# Mutations in a nanobody designed against 6-carboxy-5,6,7,8-tetrahydropterin synthase

The target was bacterial 6-carboxy-5,6,7,8-tetrahydropterin synthase: MYRIAKEFAFSASHNLTDLPEGHPCKRVHGHNYVVTLELASEELDDTGFIVDVKELNALRDWIDDTLDHRHLNEVFDHPNVTTEWLCKVIFDWCKARWCQTSAVKIQETPKIWAEYRP

The starting binder was a nanobody (VHH): QVQLVESGGGLVQPGGSLRLSCAASGFDFSEYIMTWVRQPPGKGLEWVSGIFAIDSFKIYADSVEGRFTIIRDNDKKMVYLQMTSLKTEDTAVYYCAKGRADRRGRGRNYEGQGTQVTVSS

Here is the predicted structure of the unmutated complex.
């Protein structure tokens, strides 16, 4: 099994609107997110790649255009944009483009991360 | 004046299909994510699906993924929810919504009257 991973960074705000009044996370707050896309394959292509890494620039471009410096609740029109939920969203975006997509991990701080691995 | 008008609801048997429609007016439709939310009997609003304007990227709640398809037509300013393999749990009033610009996370500003979907034997 061959694996590669690439990191992508963005900054965004969110809040968790379904939490009880007075909960700190109900208020708008921000994170510097690091997204790690993992691709895996039993086989390499004719040039020795799982995927040409330059193709992964499509995810960077989508993140920069859609997520970076934005309010995620507004971006998705969703009340609970948790790190766990966002992992699945980004995984689905990647899986539609690269069948080798095996996991998406997101760090919301250097010590707190979530991952979606089907 | 932002207006959203839902239609296409009805009574259907489990396993059946329905297609909901939402006619939108009064805003720059092609600039906004459009969403469907629903309110089951005796419960609060539940987010169902969203579709981005530019790339038509679609997102779904886990409970409907694989069964529902969200579709938009920017020329006609319409959004649709194609529902298949309906379950009794899908019984709700369905609302179309325009994405919010408000960063404070307050309640949704623009909802129509909704359309009732009832899934019953």
């Amino acid at each position: 099994m061959y694996r590669i991973a690439k990191e992508f960074a963005f900054s965004a705000s969110h809040n968790l609107t379904d939490l009880p009044e007075g909960h700190p996370c109900k208020r708008v707050h921000g994170h510097n997110y690091v997204v790690t896309l993992e691709l895996a394959s039993e086989e390499l292509d004719d040039t020795g790649f799982i995927v040409d890494v330059k193709e992964l620039n499509a995810l960077r471009d989508w993140i920069d255009d859609t997520l970076d410096h934005r309010h995620l609740n507004e971006v998705f029109d969703h009340p609970n944009v948790t790190t766990e939920w966002l992992c699945k969203v980004i995984f689905d975006w990647c899986k539609a483009r690269w069948c080798q997509t095996s996991a998406v991990k997101i760090q919301e701080t250097p010590k707190i991360w979530a991952e979606y691995r089907p | 004046q932002v207006q959203l008008v839902e239609s296409g609801g009805g009574l259907v048997q489990p396993g059946g299909s329905l297609r909901l429609s939402c006619a939108a007016s009064g805003f720059d439709f092609s600039e906004y994510i459009m969403t469907w939310v629903r309110q089951p009997p005796g419960k609060g609003l539940e987010w169902v699906s969203g579709i981005f304007a530019i790339d038509s990227f679609k997102i779904y709640a886990d409970s409907v993924e694989g069964r529902f398809t969200i579709i938009r037509d920017n020329d006609k300013k319409m959004v649709y929810l194609q529902m298949t393999s309906l379950k009794t749990e899908d019984t709700a009033v369905y609302y179309c919504a325009k994405g919010r610009a408000d960063r404070r996370g307050r309640g949704r500003n623009y909802e129509g009257q909704g359309t009732q979907v009832t899934v019953s034997s």

The site on the target was largely helical, combining aromatic and aliphatic residues (W62, V75, F76, W85, V89, W93) with charged ones (E74, K88, D92, R97) and a loop bearing D77, H78 and P79. Initially, the binder's CDR2 covered much of the hydrophobic surface, while its CDR1 and framework met the loop.

Residues are numbered sequentially along each chain, not by an antibody scheme. Every structure and every effect on binding was computed with a structure prediction model, and none was measured.

## D55W

The CDR2 mutation D55W greatly reduced predicted binding relative to the starting design. The aspartate had accepted a hydrogen bond from target W62, which a bulky tryptophan could hardly reproduce. The candidate could not be placed reliably on the target, so its own contacts were unknown.

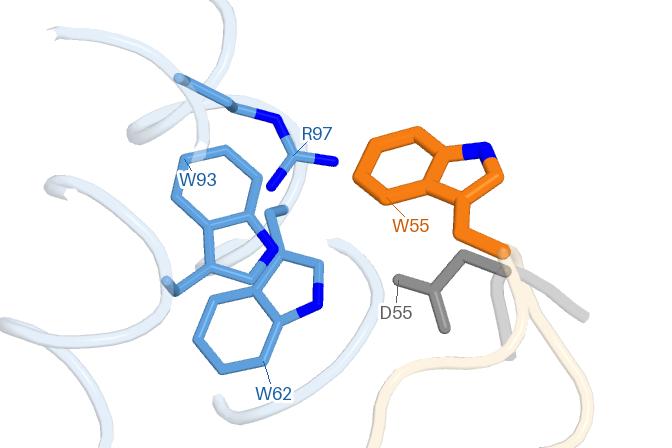
D55W laid onto the earlier pose, with the old side chain gray, the new one orange and target W62, W93 and R97 blue. The close-ups each come from a single predicted structure, whose polar contacts are dashed; the description keeps to bonds found in a majority of the models.

## F57D

Predicted binding was much weaker with F57D, also in CDR2. Phenylalanine had rested against target W62, V89 and W93, whereas the aspartate candidate had no dependable binding mode. A small, charged side chain was probably ill suited to this hydrophobic patch.

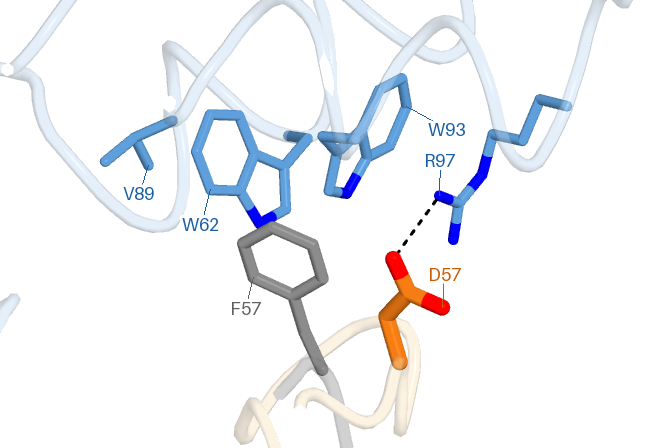
F57D beside target W62, V89, W93 and R97.

## I33N

In CDR1, I33N greatly improved predicted binding and gave the best design so far. Isoleucine had packed against target F76, while asparagine formed a hydrogen bond to the backbone of target V75. Binder W47 also gained a hydrogen bond to the target's F76 backbone, and binder I54 met target D65. Satisfying a polar backbone group may have helped seat the neighbouring residues.

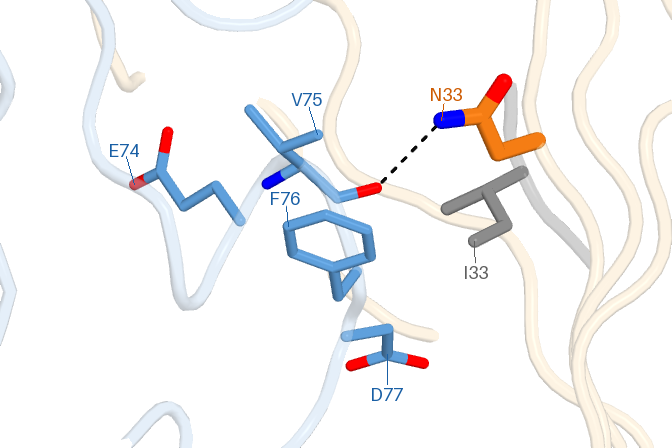
I33N with target E74, V75, F76 and D77.

## N109R

Added to the I33N design, the framework mutation N109R was predicted to boost binding and was carried forward. Asparagine had made no consistent contact, but the longer, positively charged arginine lay against target D77 and formed a salt bridge with it, a plausible source of the gain. The backbone of binder D102 also acquired a hydrogen bond to target R70.

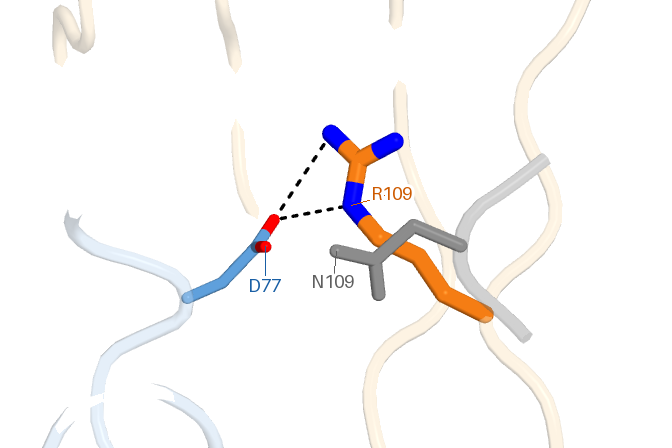
N109R and target D77.

## N33M

By the score, N33M was inferior to the best design so far, I33N+N109R. Methionine exchanged the hydrogen bond to the target's V75 backbone for packing against F76, much like the original isoleucine. The disturbance reached CDR2, where I54 left target D65 and D55 lost its hydrogen bonds to target W62 and W93.

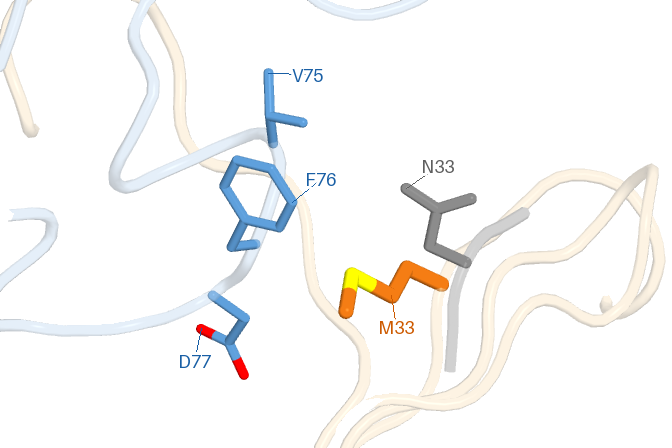
N33M near target V75, F76 and D77.

## D55E+D102N+G105I

The combination D55E+D102N+G105I, spanning CDR2, CDR3 and the framework, sharply reduced predicted binding. Binder E55 preserved the aspartate's salt bridge with target R97 but not its hydrogen bonds to W62 and W93, perhaps because the longer side chain displaced the carboxylate. Binder N102 merely grazed target R70 instead of hydrogen bonding to it, and I105 lacked even glycine's faint contact with target R70 and E74. Binder R106 gained a salt bridge with target E74, while I54 lost its packing. No single mutation could be assigned the blame.

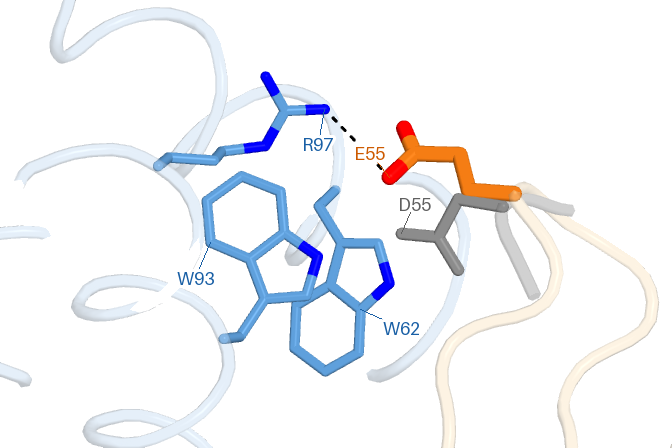
D55E with target W62, W93 and R97.

## F57N+I59Y+R109Y

With F57N+I59Y+R109Y, predicted binding was far weaker. These mutations altered the CDR2 residues covering the hydrophobic surface, including I59 over target F76, W85 and V89, and removed a framework charge paired with target D77. No trustworthy pose emerged, and the individual effects could not be separated.

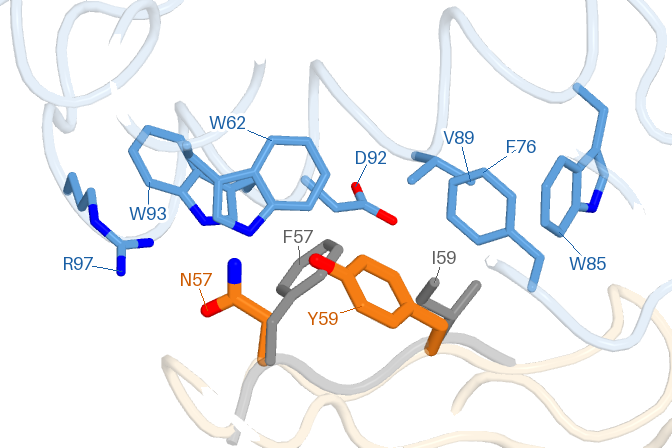
I59Y and F57N laid onto the earlier pose, among target W62, F76, W85, V89, D92, W93 and R97.

## F52L

The CDR2 mutation F52L left predicted binding essentially unchanged, and the candidate was not adopted. Phenylalanine had contacted target W62, T66, V75 and F76, of which leucine reached only W62. Binder F57 also lost target W62, and binder D102 its bond to target R70. The ring's broader packing at position 52 thus appeared dispensable.

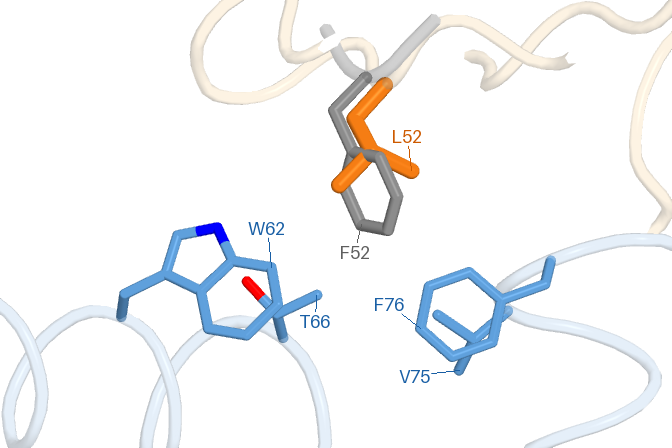
F52L beside target W62, T66, V75 and F76.

## R109K

The framework mutation R109K was predicted to diminish binding. Like arginine, lysine packed against target D77 and formed a salt bridge, so the local contacts did not explain the difference. The backbone bond from binder D102 to target R70 disappeared, but it had also done so without penalty in the preceding candidate.

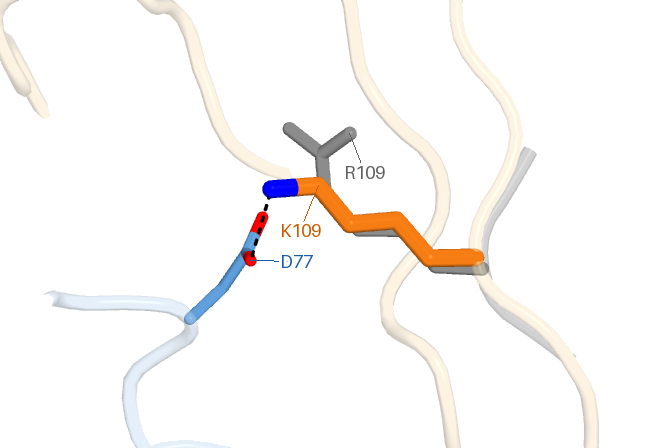
R109K and target D77.

## R100N+R103N+R104W

Predicted binding was about the same after R100N+R103N+R104W, in CDR3 and the adjoining framework. Binder position 100 gave up its salt bridge with target E74, and positions 102 and 103 their backbone bonds to target R70. Where R104 had made no stable contact, tryptophan hydrogen bonded to target D77 and lay along D77, H78 and P79. Binder A101 also gained a backbone bond to target E74, though R109 stopped packing against target D77. Gains and losses may have cancelled, and I33N+N109R remained the best design so far.

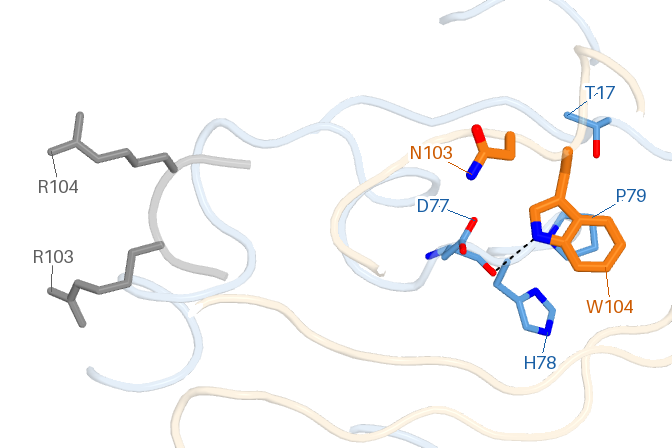
R104W and R103N near target T17, D77, H78 and P79, with the old binder laid onto the new pose.

## F57L

In CDR2, F57L markedly reduced predicted binding. Leucine retained contact with target W62 and W93 but not with V89 or D92. Binder I54 and D102 lost their contacts as well, although R103 now leaned on target R70. Hydrophobicity alone seemed insufficient at position 57, which may need a broad aromatic face.

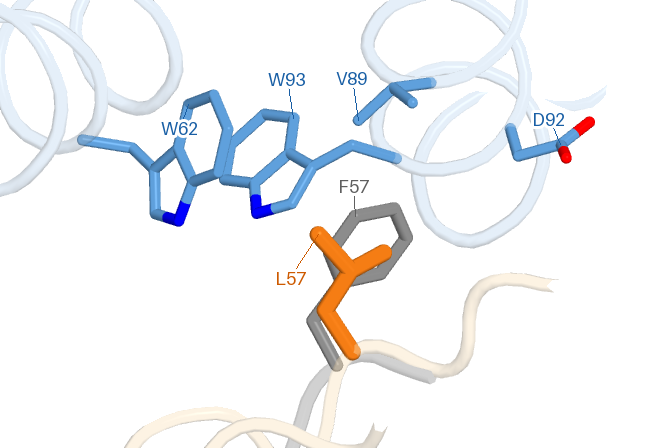
F57L among target W62, V89, D92 and W93.

## F52L+K58A+R100S

The candidate F52L+K58A+R100S was superior by the score and became the best design so far. In CDR2, L52 kept target W62 and F76 but not T66 or V75, while position 58 made no lasting contact before or after. In CDR3, serine only brushed target E74, arginine's former salt bridge partner. Binder F57 also withdrew from target W62 and V89. These losses did not explain the improvement. Since F52L alone had been neutral, the benefit presumably involved K58A, R100S or the combination.

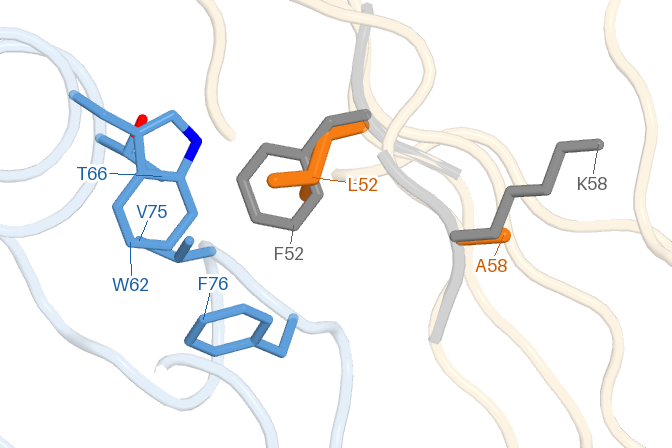
F52L and K58A with target W62, T66, V75 and F76.

## L52E

Against this new background, L52E made predicted binding much weaker. Glutamate still touched target W62 and hydrogen bonded to it, but lost F76. Binder D55 forfeited its bonds to target W62 and W93, and I54 its contact with target D65. The added carboxylate may have competed with D55 at a position better suited to nonpolar side chains.

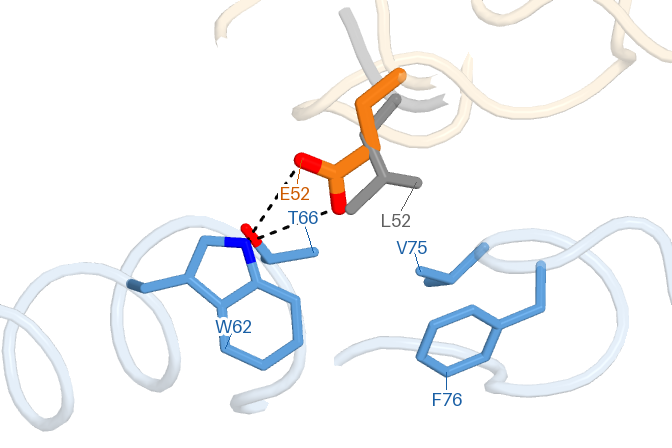
L52E near target W62, T66, V75 and F76.

## F57L in the L52 background

Applied to the design carrying F52L+K58A+R100S, F57L was predicted to diminish binding greatly. Phenylalanine had lain against target D92 and W93, whereas leucine reached only W93. Both leucine candidates lost target D92, suggesting that the ring's reach along this helix mattered.

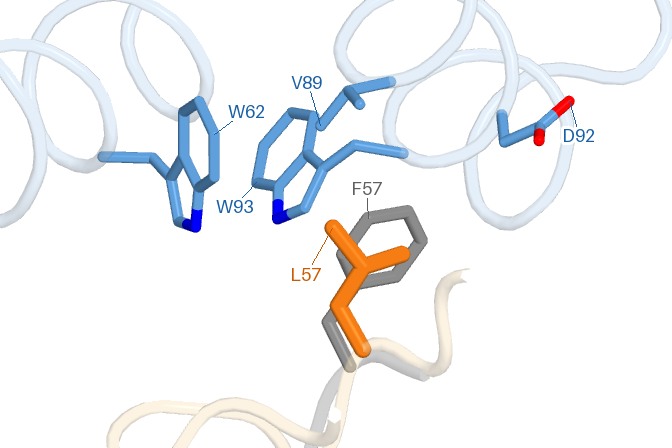
F57L beside target W62, V89, D92 and W93.

## N33F

Predicted binding was reduced by N33F in CDR1. The ring packed against target F76 and D77 in place of the hydrogen bond to the V75 backbone, and binder L52 lost target F76. Isoleucine, methionine and phenylalanine had all fared worse than asparagine, consistent with a preference for a side chain able to bond to that backbone.

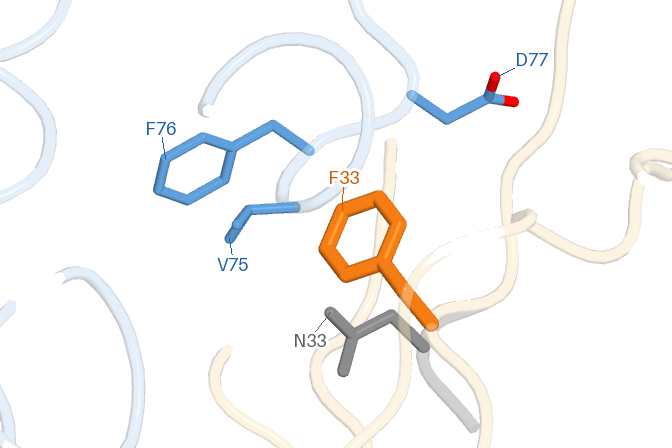
N33F with target V75, F76 and D77.

## T35K+R106K+R109Y

By the score, T35K+R106K+R109Y was far inferior to the best design so far. In CDR1, K35 still packed against target D77, but threonine's hydrogen bond to the side chain gave way to one with the backbone. In the framework, K106 and Y109 made no persistent contact, abolishing salt bridges with target E74 and D77, respectively. Binder N33 gained a bond to target D77, while W47 lost its bond to target F76 and L52 its contact with target W62. The missing charge pairs probably contributed, though no mutation was tested alone.

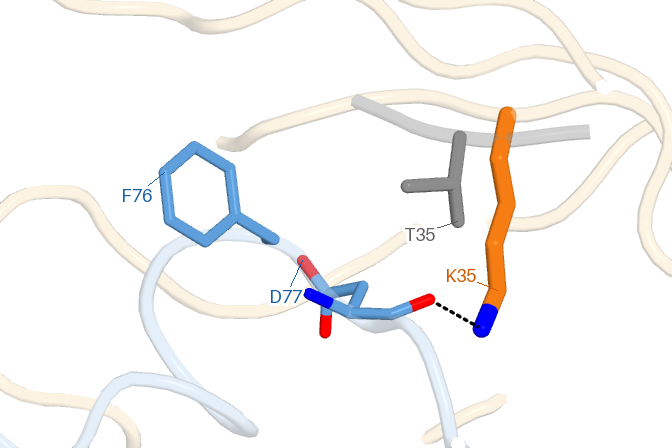
T35K beside target F76 and D77.

## The final design and the target's preferences

The best design overall carried I33N+F52L+K58A+R100S+N109R: QVQLVESGGGLVQPGGSLRLSCAASGFDFSEYNMTWVRQPPGKGLEWVSGILAIDSFAIYADSVEGRFTIIRDNDKKMVYLQMTSLKTEDTAVYYCAKGSADRRGRGRRYEGQGTQVTVSS

Its predicted binding was far stronger than that of the starting design, and its interface was modelled with confidence.

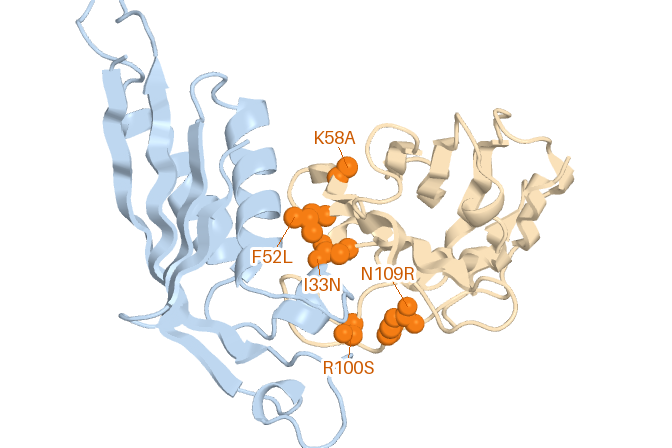
The final complex, with the target pale blue, the binder pale orange and side chains differing from the start as orange spheres.

The predictions favored a binder that covered the target's hydrophobic helical surface with phenylalanine at position 57 and leucine or phenylalanine at 52. Around this core they favored precise polar partners: asparagine at 33 for the target's V75 backbone, aspartate at 55 for target W62, W93 and R97, and arginine at 109 for target D77. Binder T35, W47, I59 and R106 also formed part of the interface, although their individual importance was not established. The salt bridge from binder R100 appeared dispensable.

The predictions argued against hydrophobic residues at binder position 33, negative charge at 52 or 57, a bulky residue at 55 and loss of the ring at 57. Even the seemingly conservative F57L and R109K weakened predicted binding, suggesting that this site selected for side-chain shape as well as hydrophobicity and charge.